Biochemist: The target is the 3'-5' exoribonuclease YhaM from bacteria, possibly only one domain of it.
Target sequence: MIAYSDEGRLVGHLVIGVEMLDGKIASIENFPERLALDLRHIILSHHGEFEYGSPKRPKTMEALVVHFMDDLDAKLNAFQSIVAADAANTDTEWTAYNRFFERYLYKRKKGETAG
Starting binder, a 78-residue minibinder: MLTREEADRAKDDLIDEAQEILREARESGSLAAMLRALRRVHRKFSDLLAQTDDPGVRSSLEFLIELVEAHRRAAEAV

Modelled complex:
Amino acid sequence: MIAYSDEGRLVGHLVIGVEMLDGKIASIENFPERLALDLRHIILSHHGEFEYGSPKRPKTMEALVVHFMDDLDAKLNAFQSIVAADAANTDTEWTAYNRFFERYLYKRKKGETAG
Amino acid sequence: MLTREEADRAKDDLIDEAQEILREARESGSLAAMLRALRRVHRKFSDLLAQTDDPGVRSSLEFLIELVEAHRRAAEAV
Repeated sequence: MIAYSDEGRLVGHLVIGVEMLDGKIASIENFPERLALDLRHIILSHHGEFEYGSPKRPKTMEALVVHFMDDLDAKLNAFQSIVAADAANTDTEWTAYNRFFERYLYKRKKGETAG
Repeated sequence: MLTREEADRAKDDLIDEAQEILREARESGSLAAMLRALRRVHRKFSDLLAQTDDPGVRSSLEFLIELVEAHRRAAEAV
């Protein structure tokens, strides 16, 4: 168990990181709450390795950014998969409401013959 | 302006390209390269959005831009 004073300092740094993230994404209109939670989780799960204003650990900073990039890649794959999974509904150009992205997603109808 | 078909195909191609750009930057191990890659991907989706009037494709691009922007801002906050 981390001593209370050490844990208090670590928690303080994590709170600052999450507050900065929230400030950076607050202006993105209608950004899915689940996706915002995923980003916060990345910060919280890497405590002690991303202390703000401490560049003496560049590989720790790189690892955190790698996790953000991995999360983005996963979201891009999920976008494509959700559209592909709804392909059986050929009567619409939109998926069913997707709870994860909190929106309807555009899907292109099959058949590329131009009118 | 691109047609609906051209814009939709370009969107799909750009998603694939974005994943390639991000993969190459991750493999480099360079923080600066990774941040540049995120900015580059954001710009590419924004440029494509400017080339189409199709509401469906625009909806997809606007969401993709939101995704990339949130991750770019998160990465820049570290």
Structures and binding effects here are all computed estimates, and only experiments could confirm them. The first candidate carries D8Q + Q19M + L31F + E66V, with two mutations on helix 1, one on helix 2 and one on helix 3. Is it a stronger binder than the starting design?

Structural biologist: No, the prediction is equivalent, so the start remains the running best. Binder Asp8 and Glu66 give up salt bridges to the target's Arg108 and Arg103, and Gln19 loses hydrogen bonds to Asp73 and Asn77. In return, Val66 gains contact with Lys24, Ile25 and Phe31, and Phe31 of the binder reaches Glu62 as well as Val65. Perhaps the added nonpolar contact offsets the lost polar pairing.

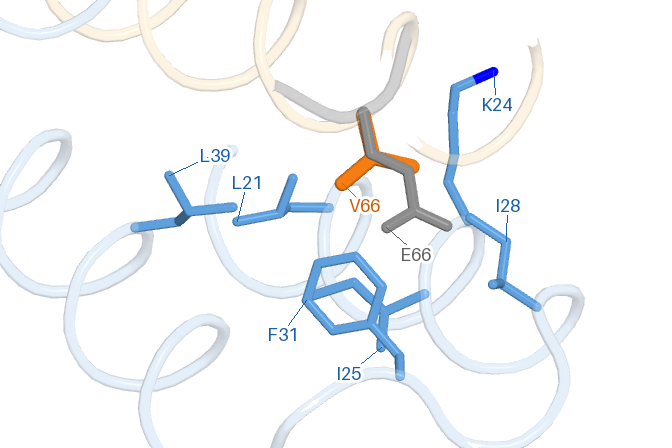
E66V with the old binder laid onto the new pose: old side chain gray, new one orange, and target residues including Ile28 and Phe31 blue. Each close-up shows one of several predicted models, with close polar atoms joined by dashes; the text counts only contacts that most of the models share.

Biochemist: Next, L22H + R26K + E66Y + A77S. The first two sit on helix 1, the others on helix 3. Does this set undermine what the running best already does well against the target?

Structural biologist: No, it is predicted to keep pace, and the running best stays. His22 still touches the target's Met69 and Leu72 and adds a hydrogen bond to Asp73. Lys26 keeps the salt bridge to Asp70, as expected when one positive charge replaces another. Tyr66 keeps Ile28 but loses the Arg103 salt bridge, while Ser77 stays against Lys24. Binder Gln19 also loses its contacts with Asp73 and Leu76, so gains and losses are mixed.

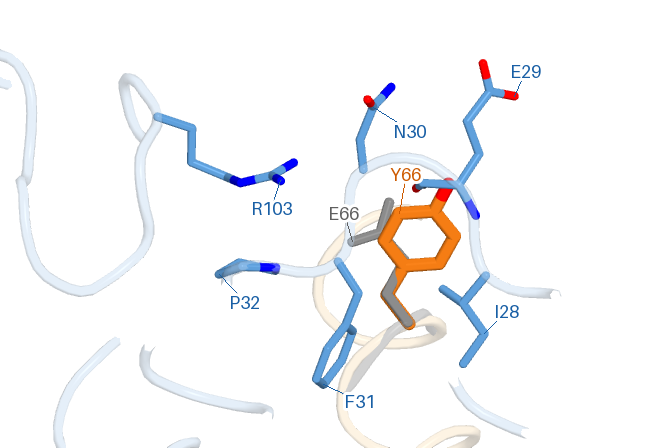
E66Y beside target residues Ile28, Phe31 and Arg103.

Biochemist: Now A25F on helix 1 with F63Y on helix 3. Rate the pair: helps, hurts, or neutral?

Structural biologist: Hurts, and badly, by the prediction; the running best is unchanged. Before the change, Ala25 only grazes the target's Met69, while Phe63 sits among Pro32, Phe79, Phe101 and Arg103. The candidate has no reliably modelled placement on the target, so its new contacts can't be read. Extra bulk at 25 or an added hydroxyl at 63 could be responsible, but nothing here separates them.

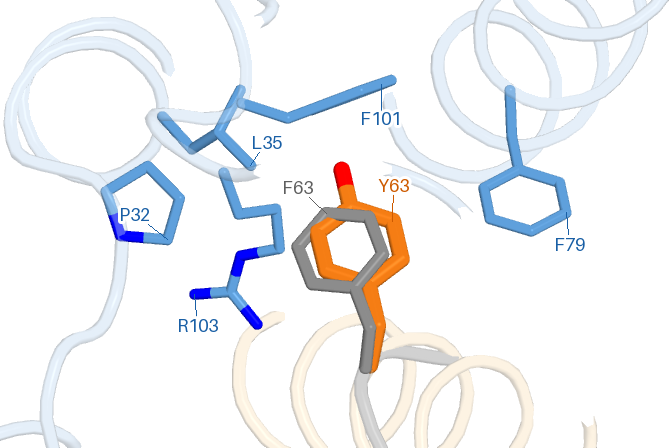
F63Y, with the variant laid onto the earlier design's pose, near target residues Phe79, Phe101 and Arg103.

Biochemist: G56D + H71K puts both mutations on helix 3. If the binder carried them, would its binding to the target get stronger?

Structural biologist: No, it is expected to weaken instead, by a large margin, and the running best holds. Gly56 lies at the fringe of the target's Trp94 and Tyr106. His71 does more: it touches Leu39, Asp71 and Leu72, and hydrogen-bonds to Asp71 and to the backbone of Leu72. Again the model gives no dependable pose. Losing the histidine's mix of contacts may matter, though G56D could share the blame.

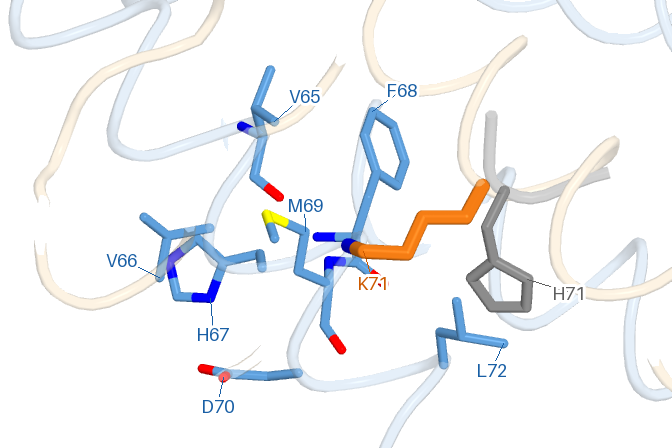
H71K, with the variant laid onto the earlier design's pose, near target residues Met69, Asp70 and Leu72.

Biochemist: E66D + R73L, both on helix 3. Is this pair likely to hurt the interaction with the target?

Structural biologist: No, it should actually help, according to the prediction, and this candidate becomes the running best. Asp66 keeps contact with the target's Ile28 but drops the Arg103 salt bridge. Leu73 still lies against Lys24, without the hydrogen bonds Arg73 made to Ser27 and to the backbone of Lys24. Binder Phe63 also picks up Leu35. On paper, polar contacts are lost, so the listed contacts don't really explain the gain.

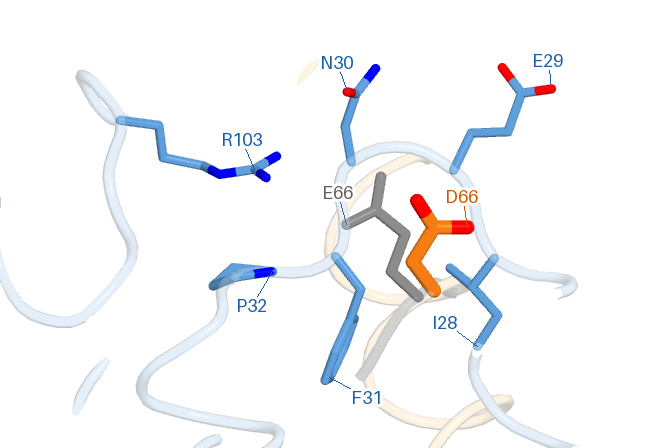
E66D near target residues Ile28, Phe31 and Arg103.

Biochemist: Onto that background go E27A, at the end of helix 1, and S60N on helix 3. Harmful or helpful?

Structural biologist: Helpful, apparently: the prediction is better, and both mutations are carried forward. Residue 27 has no steady target contact before or after. Ser60 only skims the target's Phe79 and Tyr106, whereas Asn60 sits firmly against both and hydrogen-bonds to the backbone of Tyr106. The larger polar side chain is a plausible source of the gain, but E27A was never tested apart from it. Binder Arg23 also gains a salt bridge to Asp73.

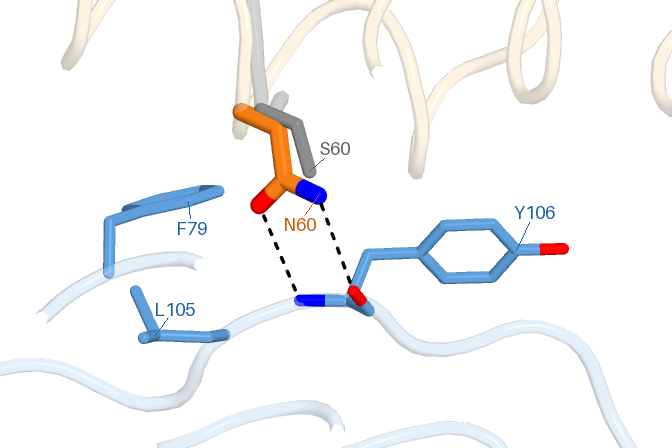
S60N beside target residues Phe79, Leu105 and Tyr106.

Biochemist: V57I + V78I enlarges two valines, one on helix 3 and one in the C-terminal tail. Is this candidate a stronger binder than the running best?

Structural biologist: No, it is predicted to be equivalent, and the running best stays. Ile57 keeps the same contact with the target's Tyr106. Ile78 holds Leu64 and Phe68 and adds Ile43. Meanwhile, binder Arg4 loses its salt bridge to Glu112. These are small changes between similar nonpolar side chains, which fits a flat result.

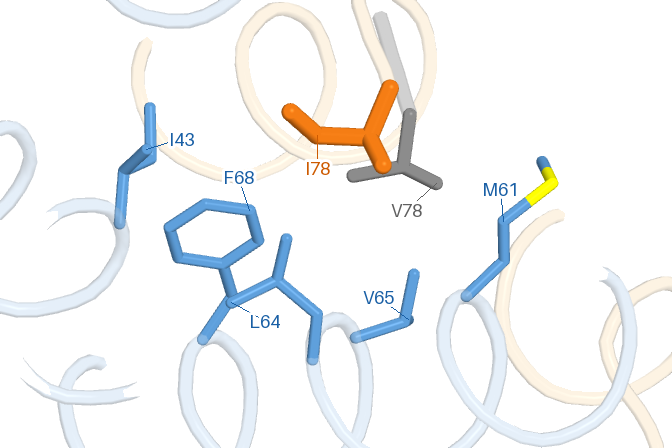
V78I near target residues Ile43, Leu64 and Phe68.

Biochemist: R4S + K11L on helix 1, N60D + A70E on helix 3. Does this undermine what the running best already does well?

Structural biologist: Yes, the prediction is that it undermines it severely; the running best stands. Ser4 loses the salt bridge to the target's Glu112, and Leu11 loses a marginal touch on Phe79. Asp60 keeps Phe79 but loses Tyr106 and its backbone hydrogen bond. Glu70 shifts from Phe31 to Leu35, and binder Phe63 lets go of Pro32 and Leu35. A charge placed among nonpolar residues at 70 is one likely cost, among several.

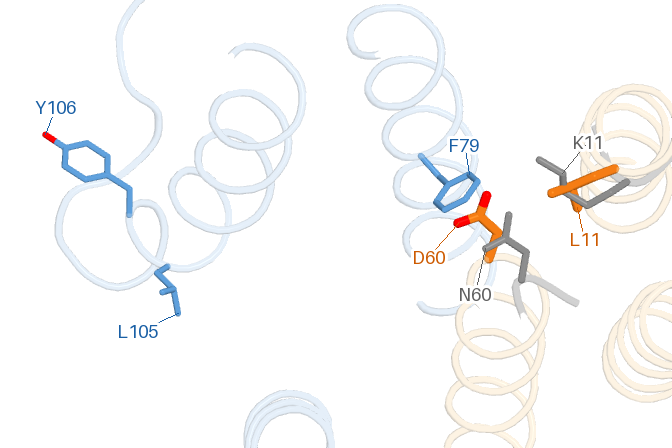
N60D and K11L near target residues Phe79, Leu105 and Tyr106.

Biochemist: A25V on helix 1 and A75G on helix 3. Helps, hurts, or neutral?

Structural biologist: Neutral, by the prediction, so the running best stays. Val25 makes fuller contact with the target's Met69 than alanine did, while Gly75 gives up Val65 and just brushes Phe68. One side chain grows and the other shrinks, which may roughly cancel. Binder Arg4 also trades its Glu112 salt bridge for a hydrogen bond to Tyr106.

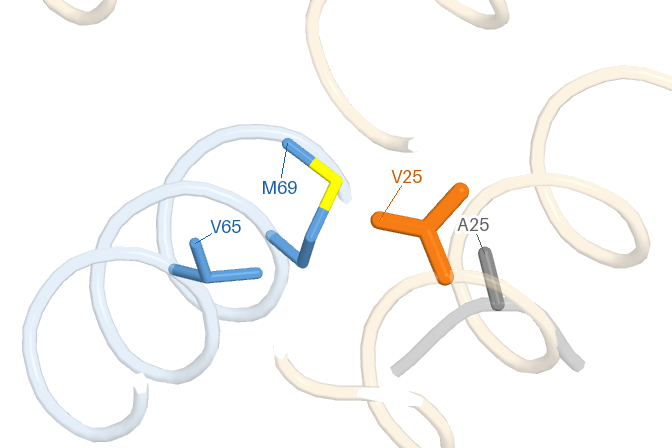
A25V beside target residues Val65 and Met69.

Biochemist: L22W on helix 1, with F63Q + E69L + L73Y on helix 3. If the binder carried all four, would its binding get stronger?

Structural biologist: No, it is predicted to weaken instead, and the running best remains. Trp22 keeps the target's Met69 and Leu72 and adds Leu76. Leu69 still meets Ile28, and Tyr73 touches Ile28 as well as Lys24. Gln63, however, retains only Phe79, losing Pro32, Leu35, Phe101 and Arg103. Swapping an aromatic for a polar side chain there is the clearest loss, though the four were changed together.

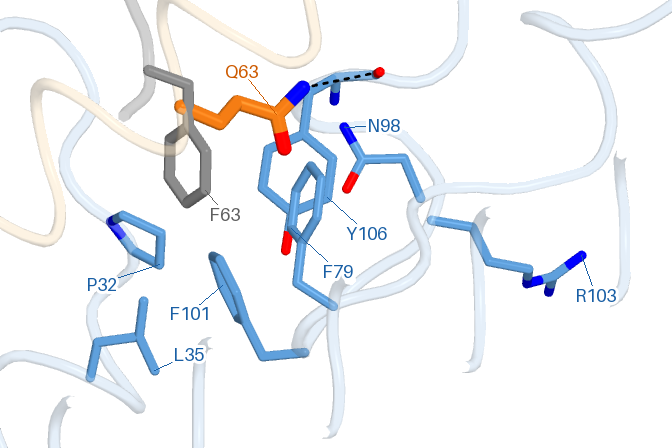
F63Q among target residues Pro32, Phe79, Phe101 and Arg103.

Biochemist: L22F on helix 1 and A74S on helix 3. Is this likely to hurt the interaction with the target?

Structural biologist: Yes, it likely hurts it, on the predictions, and the running best is kept. Phe22 holds the target's Met69 and Leu72 and gains Leu76; Ser74 holds Phe68 and gains Leu39. The mutated positions therefore lose nothing visible. The losses are nearby: binder Gln19 drops its hydrogen bond to the backbone of Asp73, and Leu31 drops Val65. The larger ring may disturb its neighbors, but the contacts don't settle it.

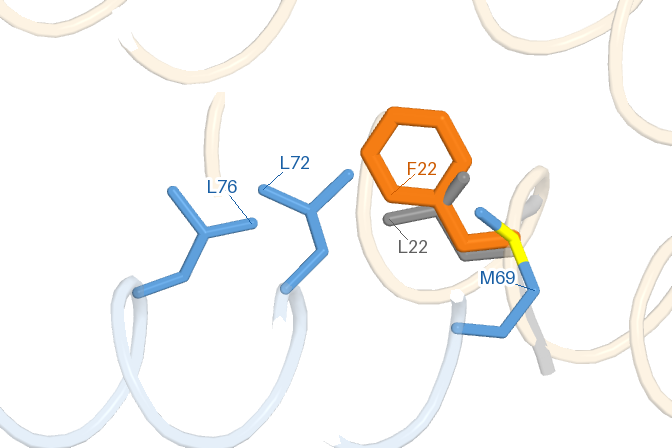
L22F near target residues Met69, Leu72 and Leu76.

Biochemist: D8R + Q19R on helix 1, M34N on helix 2, A77S on helix 3. Harmful or helpful?

Structural biologist: Helpful, apparently: the prediction is better, and all four are carried forward. Arg19 forms a salt bridge with the target's Asp73, hydrogen-bonds to Asn77 and Gln80, and still covers Leu76. Arg8 stays at the margin near Lys107 and Arg108. Asn34 keeps Val65 and Met69 but loses Val66, and Ser77 remains on Lys24. A positive charge facing Asp73 is the most visible improvement, although the set was not split.

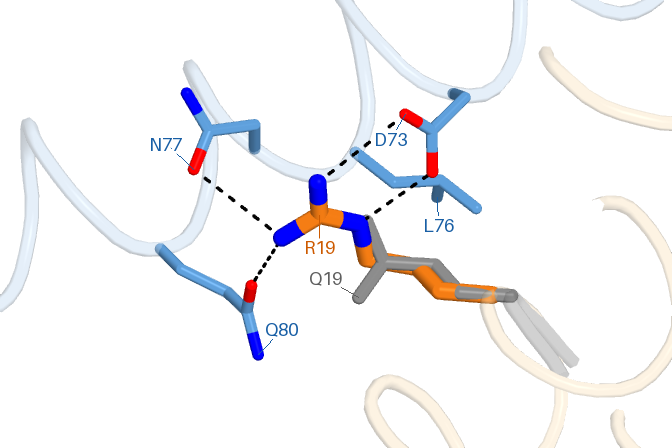
Q19R with target residues Asp73, Leu76, Asn77 and Gln80.

Biochemist: L38Y on helix 2 and L73E on helix 3. Is this a stronger binder than the running best?

Structural biologist: No, it is predicted to be weaker, and the running best stays. Tyr38 actually gains: besides the target's Met69 it reaches Phe68 and Leu72, and it hydrogen-bonds to the backbone of Met69. Glu73 keeps Lys24 but loses Ile28, and binder Glu69 loses Ile28 too. A charged side chain suits Ile28 poorly, which may outweigh the gains at 38.

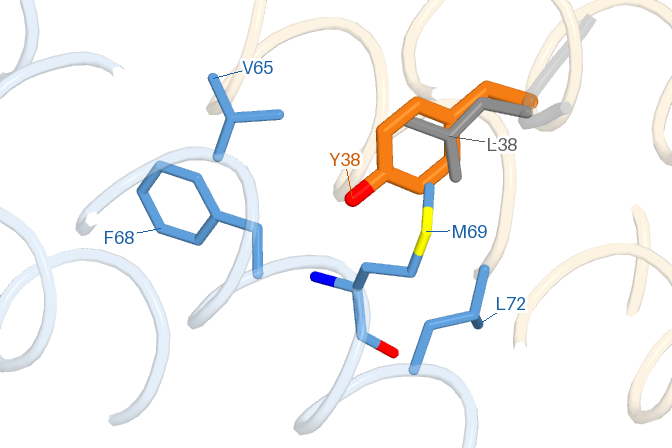
L38Y near target residues Phe68, Met69 and Leu72.

Biochemist: S77P at the end of helix 3 and V78A in the tail. Does this undermine what the running best does well?

Structural biologist: No, it is predicted to keep pace, with the running best unchanged. Pro77 has only slight contact with the target's Lys24 and Met61. Ala78 loses Met61, Leu64 and the backbone hydrogen bond to Lys56, but touches Met20. The backbones of binder Leu73 and Glu76 each gain a hydrogen bond to Lys24, which may compensate.

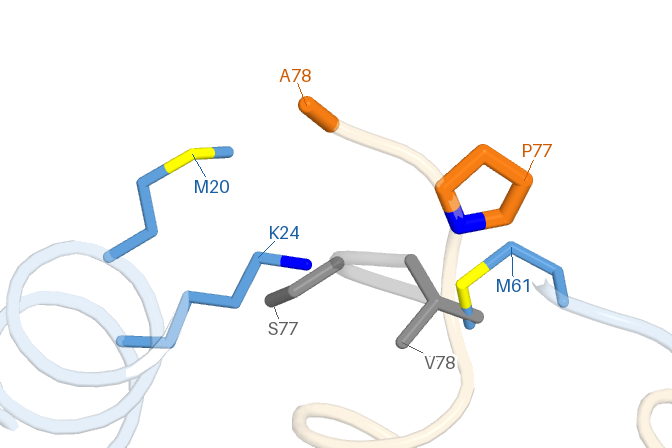
V78A and S77P, with the old binder laid onto the new pose, near target residues Met20, Lys24 and Met61.

Biochemist: I15F on helix 1 and A70E on helix 3. Helps, hurts, or neutral?

Structural biologist: Hurts, by a wide margin in the prediction; the running best holds. Phe15 keeps the target's Phe79 and Gln80 and adds Leu76. Glu70 swaps Phe31 for Pro32. Elsewhere, binder Asp16 loses its hydrogen bond to Gln80, Val57 loses Tyr106, and Phe63 loses Pro32. A70E has now appeared in two strongly weakened candidates, so a charge at 70 looks suspect, though it never came alone.

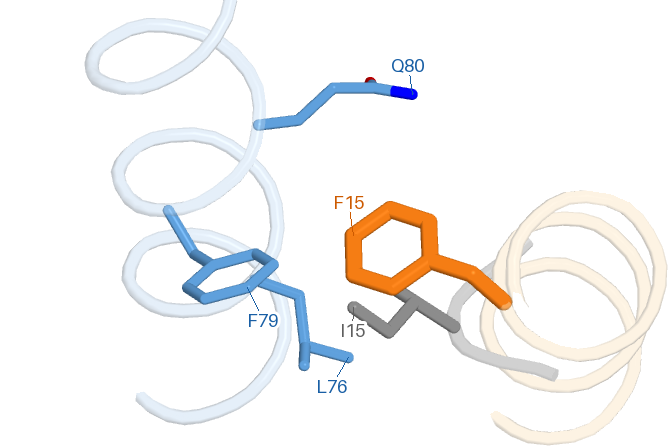
I15F beside target residues Leu76, Phe79 and Gln80.

Biochemist: D12N on helix 1, with A70Y + H71M + S77Y on helix 3. If the binder carried these, would its binding get stronger?

Structural biologist: No, it is expected to weaken instead, and greatly, so the running best stays. Asn12 remains peripheral near the target's Gln80. Tyr70 gains many contacts, including Phe31, Leu35 and Leu39, and Tyr77 moves from Lys24 to Gly17 and Met20. Met71 loses both of histidine's hydrogen bonds, which a methionine side chain can't readily replace. More contact clearly doesn't guarantee a better prediction.

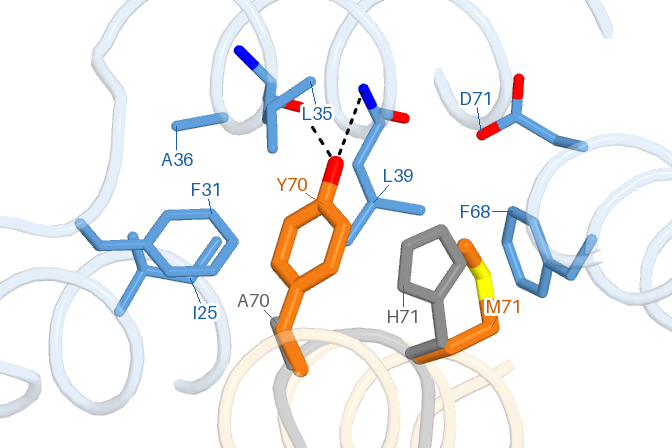
A70Y and H71M near target residues Phe31, Leu35, Phe68 and Asp71.

Biochemist: Which design is the overall best?

Structural biologist: The candidate that brought in D8R + Q19R + M34N + A77S, on top of E66D + R73L and E27A + S60N. It is predicted to be far better than the start.
Final sequence: MLTREEARRAKDDLIDEAREILREARASGSLAANLRALRRVHRKFSDLLAQTDDPGVRSNLEFLIDLVEAHRLAAESV

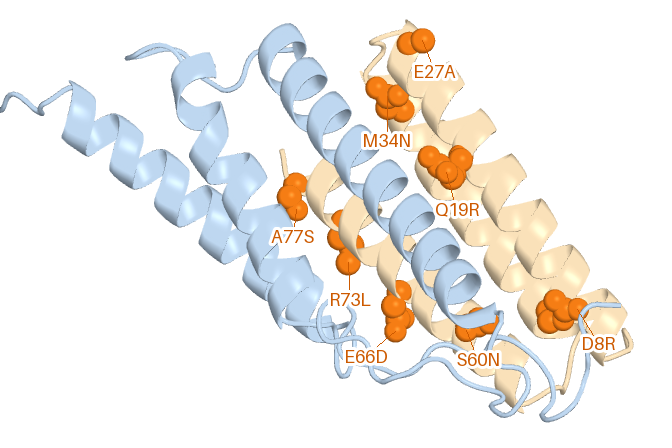
The whole final complex, target pale blue and binder pale orange, with side chains that differ from the start as orange spheres.

Biochemist: So what does this target want from a binder?

Structural biologist: The predictions favor a mostly nonpolar helix 3 with a few well-placed polar groups. Position 63 favors phenylalanine, amid the target's Pro32, Leu35, Phe79 and Phe101; candidates with tyrosine or glutamine there fare worse. Position 70 favors a small side chain against Phe31, since glutamate and tyrosine both appear only in strongly weakened candidates. Position 71 favors histidine, which pairs with Asp71 and the backbone of Leu72. Position 73 does best as leucine, near Lys24 and Ile28, and position 60 as asparagine, by Tyr106.

On helix 1, arginine at 19 suits Asp73, and a positive charge at 26 suits Asp70. Leucine at 22 looks safer than phenylalanine or tryptophan, though histidine held even. Positions 57 and 78 tolerate modest nonpolar changes, and 25 accepts valine, while phenylalanine there came with a collapse.

What to avoid, then, is charge or bulk at 70, loss of the aromatic at 63, and replacing His71. All of this is provisional: every mutation was tried in company, so these are leanings, not isolated effects.